Researcher: The site on this AlpA family phage regulatory protein, from Janthinobacterium sp. FT68W, is largely nonpolar helix surface bordered by loops and a few charges. How does a nanobody cover the greasy side chains while satisfying the polar groups around them?

The target sequence is: MHDTKDHSVLRLPASAKKMGRANSTYWQDVKNGTVPPAIRLGKRSVGWLLAELDAILAARALASRTNTPLDIKLFVSILAGPRLSLKKCNETTEGVENV

The starting nanobody is: EVQLQASGGGLVQAGGSLRLSCAASGRTSGLAIRAWFRQAPGKEREFVTAINTLRGSSSYTDSVKGRFTISRDNAKNTVYLEMNSLKPEDTAVYYCATATPADLFRLLNQGGGVYWGQGTQVTVSS

The two are predicted to dock like this:
Amino acid sequence: MHDTKDHSVLRLPASAKKMGRANSTYWQDVKNGTVPPAIRLGKRSVGWLLAELDAILAARALASRTNTPLDIKLFVSILAGPRLSLKKCNETTEGVENV
Amino acid sequence: EVQLQASGGGLVQAGGSLRLSCAASGRTSGLAIRAWFRQAPGKEREFVTAINTLRGSSSYTDSVKGRFTISRDNAKNTVYLEMNSLKPEDTAVYYCATATPADLFRLLNQGGGVYWGQGTQVTVSS
């Protein structure tokens, strides 16, 4: 029931640049769960939600400036990790019945 | 103006189950993150689990993975914590909290911009 207003989407070069990473390192970050999974924009195209990348940067900046630990994988998992299906789901990553 | 009502606590034997509820009311627009924390006697309040109610994504502290499940009912603006295989070390007051996604880091560190409910006591006897 919460309604999201800004769904600007960045493609890989802009997303990586925004996070201060080379493209290949950015993909590794996605694999490792320190950056959200890509969203599908079409049959063979993906991107990342600007708002989610902004939230990660804000968290990293605040953690750094306040010398406060940040469990980045936990943070990303809550913010934008895959949704888990309840019972009856046989697979790991399918946490989403309706995307 | 935001109120969180946590309920469902009680006394249960080790190995038992409980289901906690956290209903939100008031000005909840934008408060998509819902979390459970717990505070055992003489200890600091610690993170247990959280869910992004818009995405359905969630995560858990290691000690409860596989035993606790957080879920949502957005029509009721309510989040549930199903606690199974309870252990005496799960004994604590359980608190529900909410924040915007932008304040998720502050929530995880129990800082400003976070709204807290009253606690509900969970006691697990051996």

Modeller: Every structure and binding outcome here is computed, and none is measured. Numbering is sequential along each chain, with no antibody scheme. Edits are always in the binder, and each variant is compared with the incumbent, the best design so far.

Researcher: Gly30 in CDR1 has no steady contact, and Leu108 in CDR3 rests on target Leu74, Phe75 and Ile78. What happens with G30Q and L108Y?

Modeller: Binding probably deteriorates sharply. No reliable complex emerges. Tyrosine may be too bulky for that patch, though either edit could be responsible.

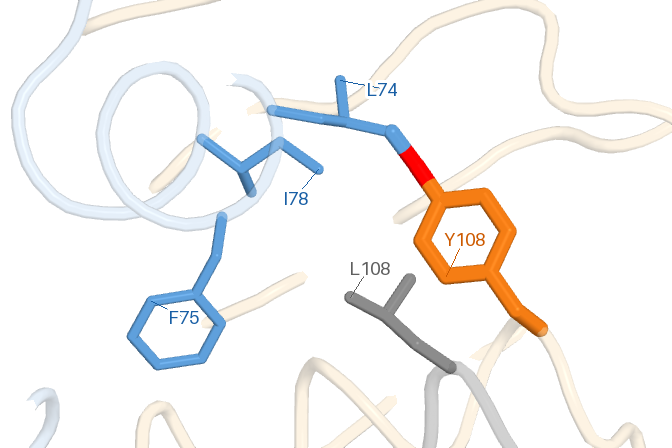
L108Y beside target Leu74, Phe75 and Ile78, with the old side chain gray, the new one orange and the target's residues blue. In every panel, a dashed line is a polar contact in that particular model; the text goes by what most predictions agree on, which may be fewer bonds.

Researcher: Ser58 in CDR2 grazes target Ser77, while Leu104 in CDR3 meets Phe75, Ile78 and Leu79. What is expected of S58A with L104V?

Modeller: Binding is likely impaired. Ala58 brushes target Pro82, Val104 loses Leu79, and the binder shifts, breaking CDR2 hydrogen bonds to the target backbone. Valine may be too short.

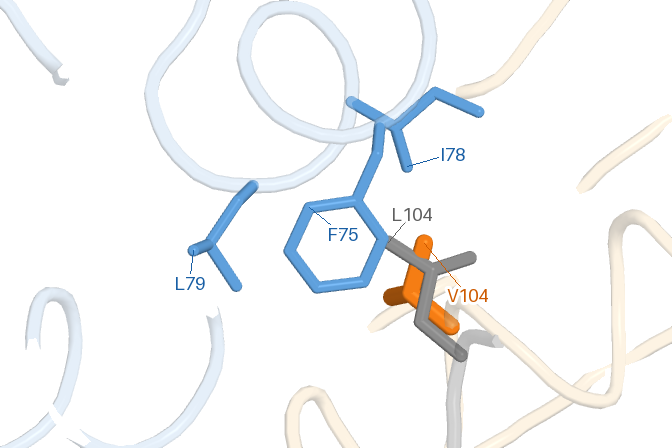
L104V with target Phe75, Ile78 and Leu79.

Researcher: Ser57 in CDR2 hydrogen-bonds to the target's Ile78 backbone and lies against Ala80 and Gly81. How does S57V, with L108D in the nonpolar patch, change affinity?

Modeller: It probably lowers it greatly, and the docking becomes uncertain. Valine lacks the hydroxyl and aspartate would bury a charge, so both are plausible costs.

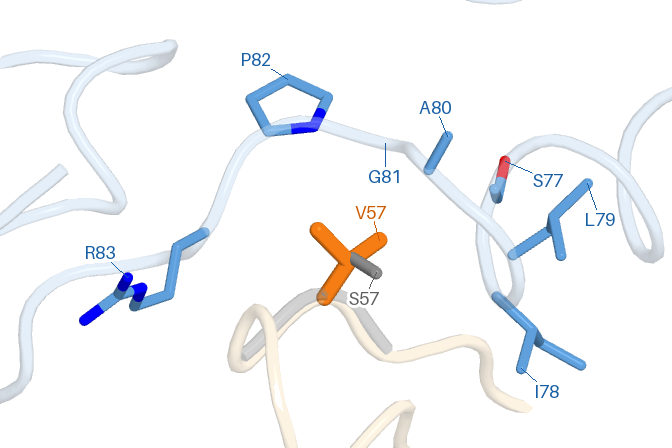
S57V laid onto the earlier pose, with target Ser77 through Arg83.

Researcher: Phe105 in CDR3 spans target Ala59, Leu62, Ala63, Thr68, Leu70 and Phe75. Suppose I claim that F105L, with L108M nearby, binds better?

Modeller: I disagree; it is predicted to bind worse. Leu105 keeps only Ala59, Leu62 and Leu70, and Met108 trades Ile78 for Asp71. Leaving Ile78 may matter, but the edits aren't separated.

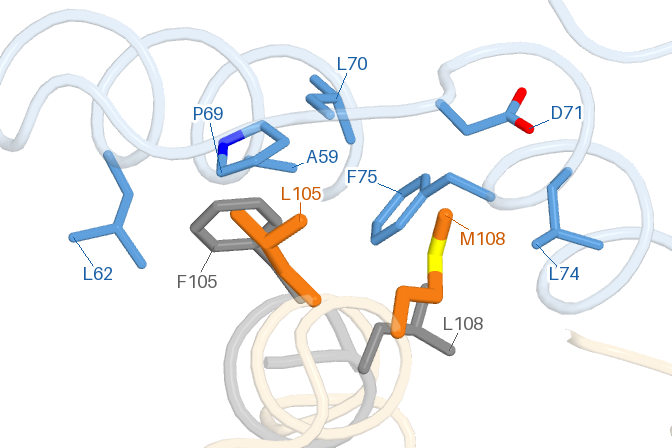
F105L and L108M with target Ala59, Leu62, Leu70, Asp71, Leu74 and Phe75.

Researcher: Gly56 skims target Arg83 and Leu84, next to Ser57 and its backbone bond. Do G56W and S57Q compromise recognition?

Modeller: Yes, severely, by prediction. Trp56 finds no steady partner, Gln57 bonds to the target's Gly81 backbone instead of Ile78, and the binder moves. This turn may favor small residues.

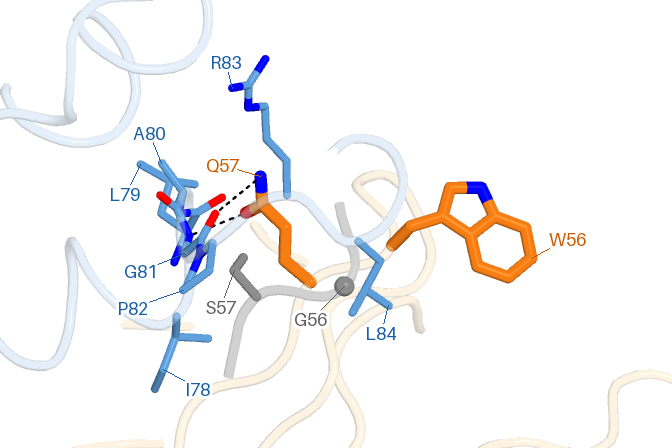
G56W and S57Q with target Ile78 through Leu84.

Researcher: Ile33 in CDR1 leans on target Ile78, and Gly30 is free. Do G30P and I33V make it bind better?

Modeller: No, modelled binding is worse. The pose changes, Pro30 grazes target His7, and Val33 hardly reaches Ile78. Thinner cover over Ile78 may be the cost.

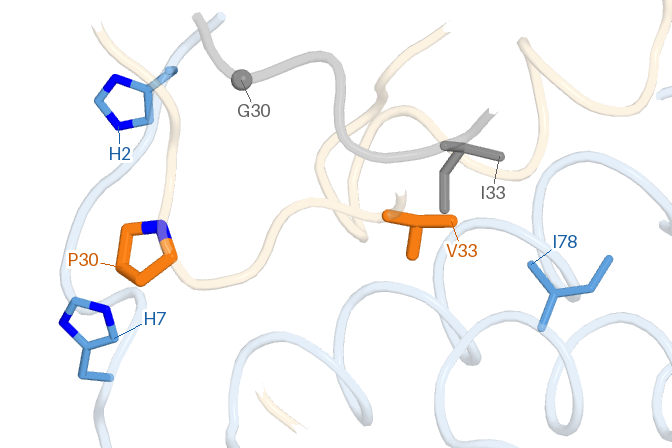
G30P and I33V with target His2, His7 and Ile78.

Researcher: Ser59 in CDR2 sits against target Ser77. What happens with S59I plus I33Y at the Ile78 contact?

Modeller: Binding probably deteriorates a great deal. Tyr33 meets target Leu79 and bonds to its backbone, and Ile59 reaches Ile78. But the binder shifts, pulling its Phe47 and Ala50 off Ile78, which likely outweighs those gains.

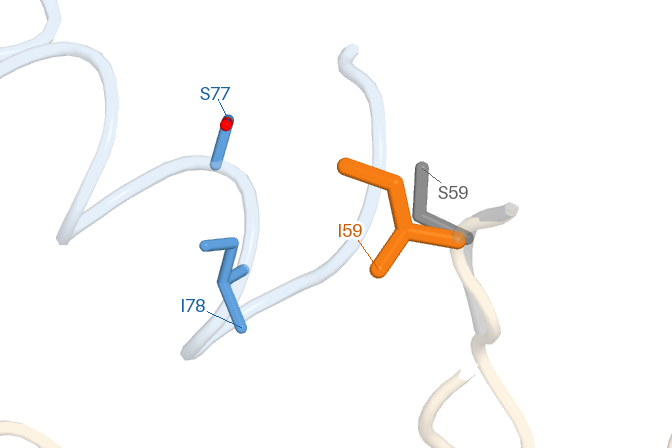
S59I with target Ser77 and Ile78, the old binder laid onto the new pose.

Researcher: What is expected of I33V, again at target Ile78, with G56L near Arg83 and Leu84?

Modeller: Binding is likely impaired. Val33 again scarcely reaches Ile78, Leu56 holds nothing steadily, and binder Arg55 loses its backbone bond to Arg83. Both I33V variants fall behind, which suggests a cost without isolating it.

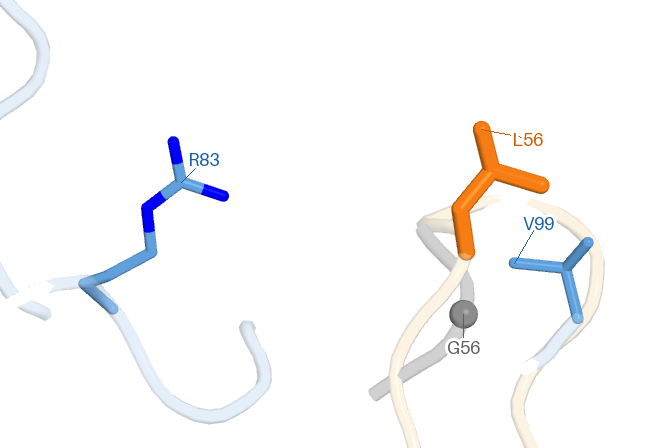
G56L with target Arg83 and Val99.

Researcher: Phe105 has its broad contact around target Leu62, while Gly111 in CDR3 has no steady one. How do F105G and G111R change affinity?

Modeller: They probably raise it, so this becomes the incumbent. Gly105 only skims target Ala59, Leu62 and Phe75, while Arg111 lies against Thr66 and hydrogen-bonds to it. Losing the ring may let the binder settle into its shifted pose, or the new bond may compensate.

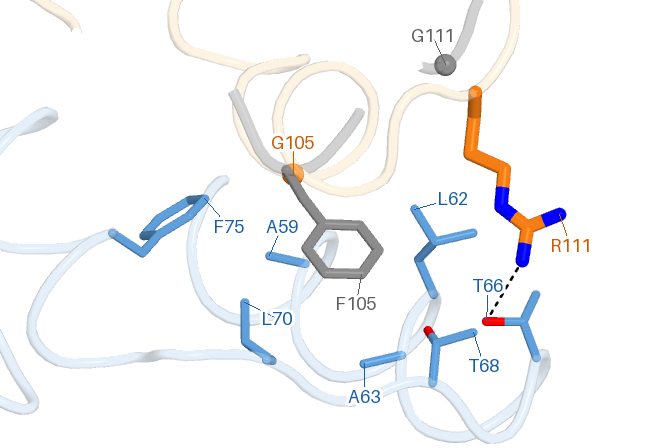
F105G and G111R with target Ala59, Leu62, Thr66 and Phe75.

Researcher: Asn52 in CDR2 bonds to the target's Leu79 backbone, and Ser59 now touches Leu74 and Ile78. Would you agree that N52Y with S59I binds better?

Modeller: No, it is predicted to bind far worse. Tyr52 meets Leu79 without that bond, and Ile59 covers target Ser77, Ile78 and Pro82. Binder Ser57 and Arg111 also lose their hydrogen bonds, perhaps too high a price for the packing.

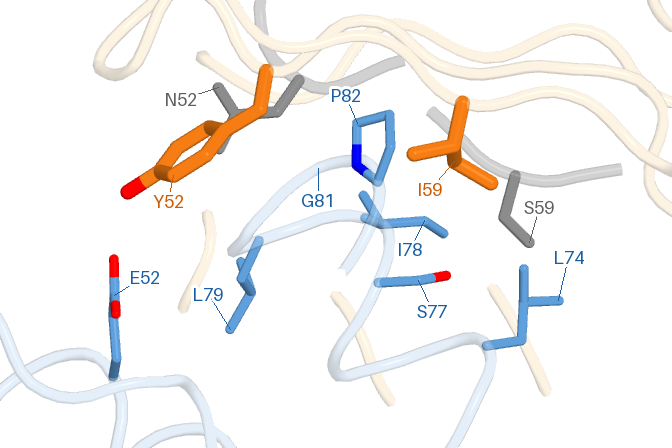
N52Y and S59I with target Glu52, Ser77, Ile78, Leu79 and Pro82.

Researcher: Pro101 in CDR3 only brushes target Ala55 and Leu79. Does P101L, with N52Y replacing the bond to Leu79, compromise recognition?

Modeller: No, predicted recognition improves, and both edits join the incumbent. Leu101 fills in against target Ala51, Glu52, Ala55 and Leu79. Binder Tyr52 hydrogen-bonds to target Glu52 and packs against it, Ile78 and Leu79. The pose shifts, and binder Ile33 leaves Ile78. Leucine may help seat the tyrosine, which lacked the glutamate bond when paired with S59I.

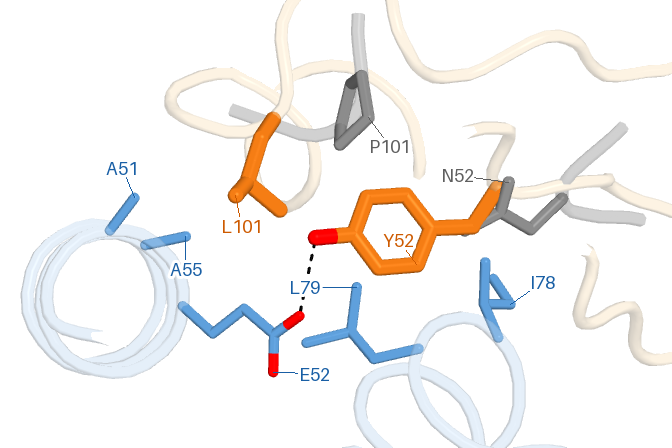
N52Y and P101L with target Ala51, Glu52, Ala55, Ile78 and Leu79.

Researcher: Leu54 in CDR2 grazes target Leu49 and Glu52. Ser59 now bonds to Ser77 and touches Ile78. Do L54G and S59I help?

Modeller: Yes, modelled binding goes up, and both are carried forward. Gly54 has no steady contact, Ile59 spreads over target Ser77, Ile78, Gly81 and Pro82, and binder Arg55 settles against Pro37. Since S59I also appears in weaker variants, its value seems to depend on the surrounding residues.

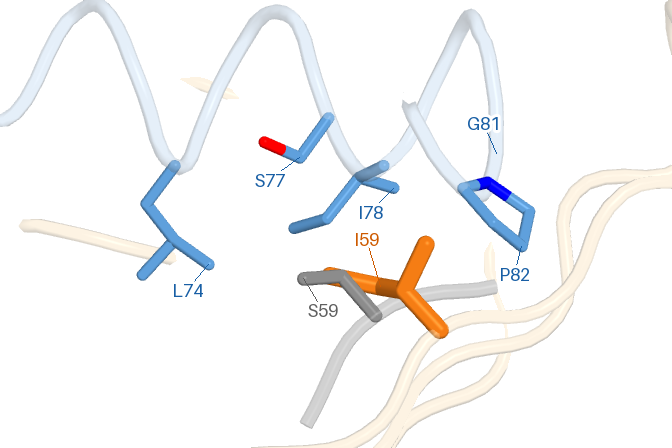
S59I with target Leu74, Ser77, Ile78, Gly81 and Pro82.

Researcher: What happens if Y52N and I59S restore the original residues, where tyrosine holds target Glu52 and isoleucine covers Ser77 to Pro82?

Modeller: Binding probably deteriorates sharply. Asn52 and Ser59 regain their bonds to the target's Leu79 backbone and Ser77, but the binder shifts, its Arg55 leaving Pro37 and its Leu101 leaving Glu52. The larger side chains apparently support their neighbors too.

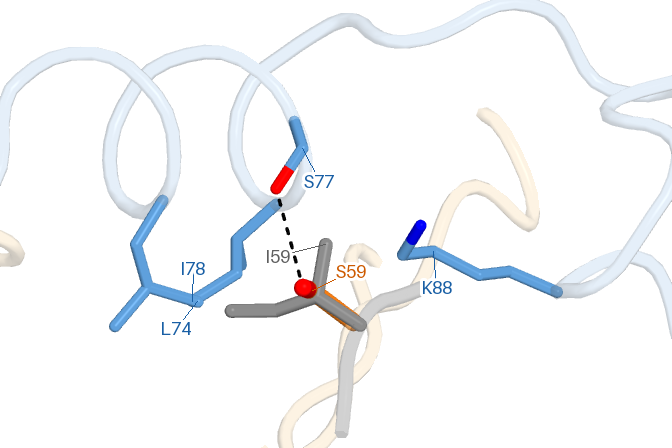
I59S with target Leu74, Ser77, Ile78 and Lys88, the old binder laid onto the new pose.

Researcher: Arg55 bonds to the target's Pro37 backbone and forms a salt bridge with Glu52, Tyr52's partner. What is expected of Y52H with R55I?

Modeller: Binding is likely much impaired, with no dependable pose. Isoleucine cannot pair with a carboxylate and histidine is shorter than tyrosine, so the glutamate may lose both partners.

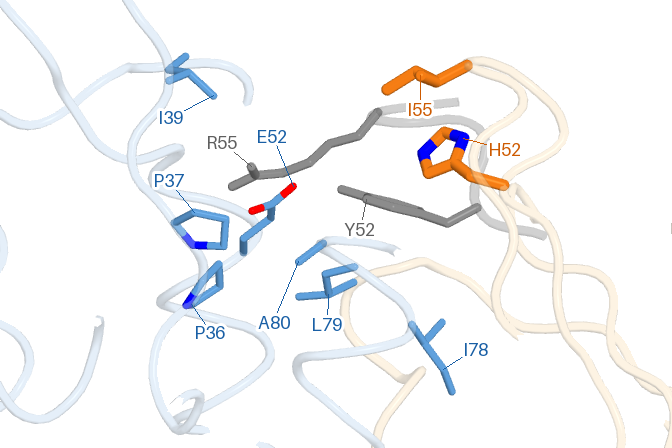
Y52H and R55I laid onto the earlier pose, with target Pro37, Glu52, Ile78 and Leu79.

Researcher: Tyr52 and Leu104 both touch target Ile78 and Leu79. How do Y52L and L104V change affinity?

Modeller: They probably lower it greatly, and no convincing complex forms. Leucine cannot hydrogen-bond to target Glu52, and valine may again fall short of Leu79.

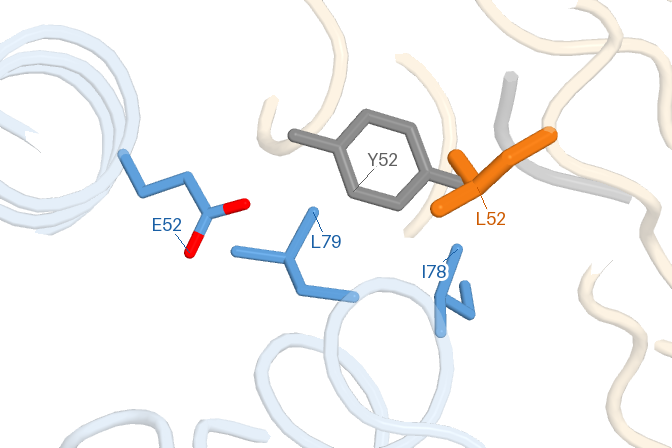
Y52L laid onto the earlier pose, with target Glu52, Ile78 and Leu79.

Researcher: Y52K and R55K put lysines at both positions facing target Glu52. Say I claim that binds better?

Modeller: I disagree; it is predicted to bind far worse. Lys52 bonds to the target's Leu79 backbone instead, Lys55 has no steady partner, and binder Ser57 loses its backbone bonds. Positive charge alone seems no substitute for the geometry of tyrosine and arginine.

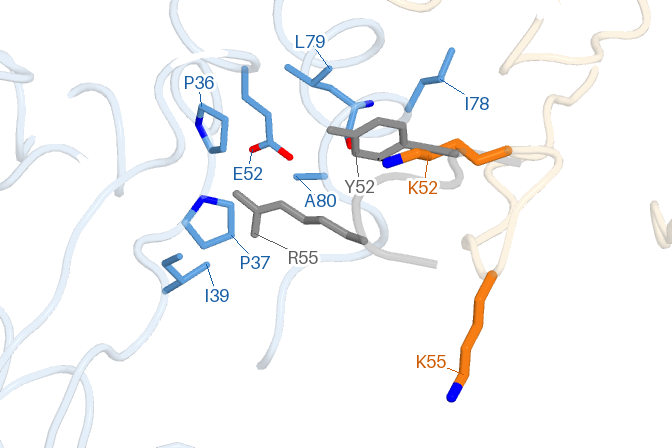
Y52K and R55K with target Pro37, Glu52, Ile78 and Leu79.

Researcher: Gly105 skims target Ala59, Leu62 and Phe75, and Asn109 in CDR3 skims Leu62, Thr68 and Pro69. Do G105F and N109H compromise recognition?

Modeller: Yes, heavily, by prediction. Phe105 recovers most of its old contacts, and His109 meets target Thr68 and bonds to the Pro69 backbone. Yet binder Phe47 loses Leu74 and Ile78, and Ala50 loses Ile78. Bulk at this edge may lever the binder off the center.

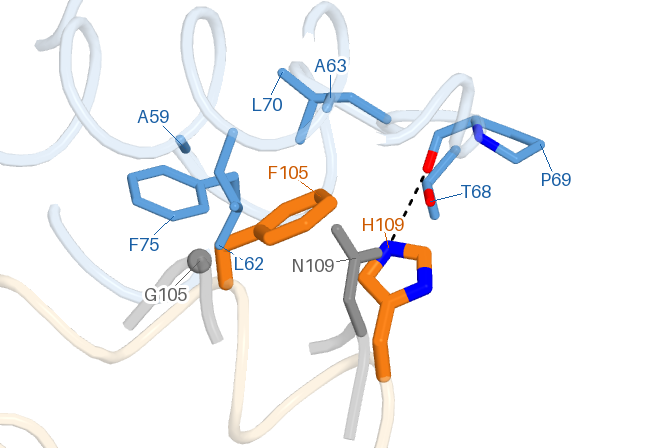
G105F and N109H with target Ala59, Leu62, Thr68, Pro69 and Leu70.

Researcher: Arg55 holds target Pro37 and Glu52, and Ser57 bonds to the backbone at Ile78 and Leu79. Do R55S and S57N improve binding?

Modeller: No, modelled binding is worse. Ser55 reaches nothing steadily, while Asn57 keeps the Leu79 bond and touches Gly81 but drops Ile78. The missing salt bridge is a plausible contributor.

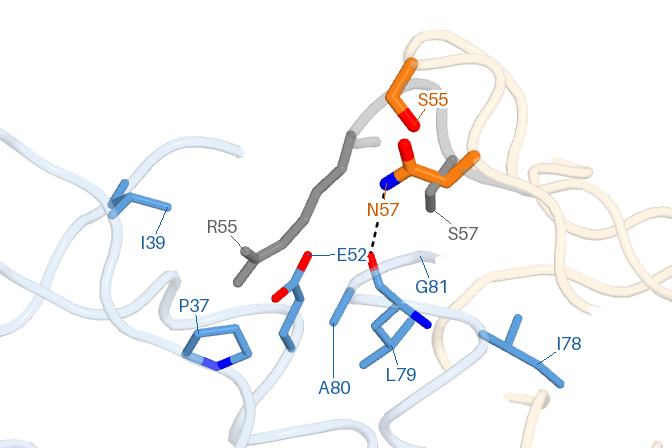
R55S and S57N with target Pro37, Glu52, Ile78, Leu79 and Gly81.

Researcher: Tyr52 and Leu101 share target Glu52 and Leu79. What happens with Y52V and L101Y?

Modeller: Binding probably deteriorates sharply, and the placement becomes unreliable. Valine lacks the reach and the hydroxyl, while tyrosine at 101 may crowd target Ala51 and Ala55.

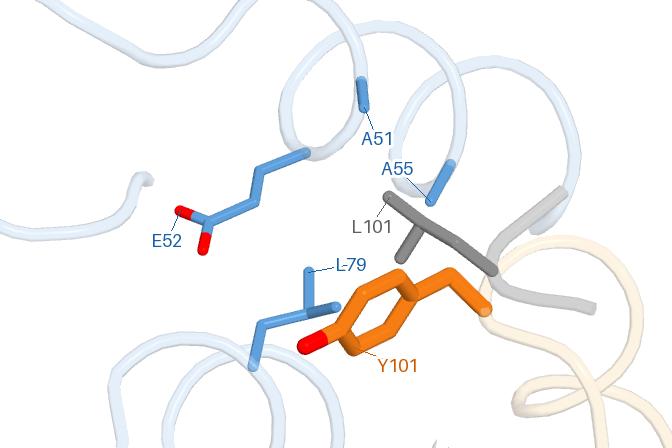
L101Y with target Ala51, Glu52, Ala55 and Leu79.

Researcher: Which design is best overall, and what does this target want?

Modeller: The best carries N52Y, L54G, S59I, P101L, F105G and G111R. It is predicted to bind far better than the start, with a confidently modelled interface.

Its sequence is: EVQLQASGGGLVQAGGSLRLSCAASGRTSGLAIRAWFRQAPGKEREFVTAIYTGRGSSIYTDSVKGRFTISRDNAKNTVYLEMNSLKPEDTAVYYCATATLADLGRLLNQRGGVYWGQGTQVTVSS

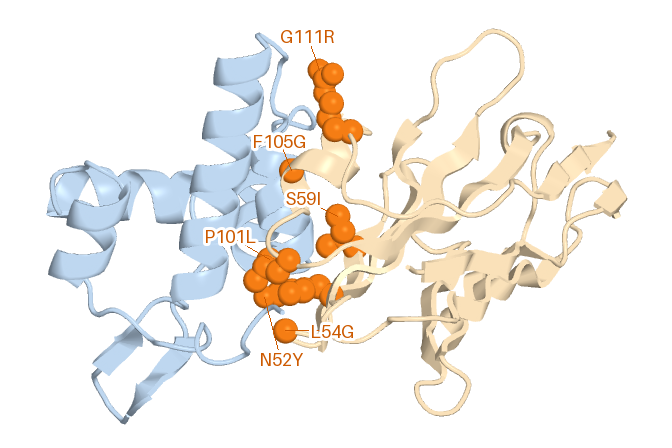
The whole final complex, target pale blue and binder pale orange, with side chains that differ from the start as orange spheres.

Modeller: The predictions favor nonpolar cover over target Leu74, Phe75, Ile78 and Leu79, supplied by binder Phe47, Ala50, Leu104 and Leu108, and extended by Ile59 toward Pro82 and Leu101 toward Ala51 and Ala55. At the polar rim, they favor tyrosine at binder position 52 and arginine at 55, both engaging target Glu52, and a small hydrogen-bonding serine at 57 against the target backbone. Glycine appears to suit binder position 105, while Arg111's bond to Thr66 is not among the final contacts.

They disfavor shortening Leu104, putting charge or a ring at 108, enlarging Gly56, and replacing the glutamate's partners. Because the edits come in pairs, these individual preferences are inferences. Above all, the predictions argue against added contacts that pull the binder off target Ile78.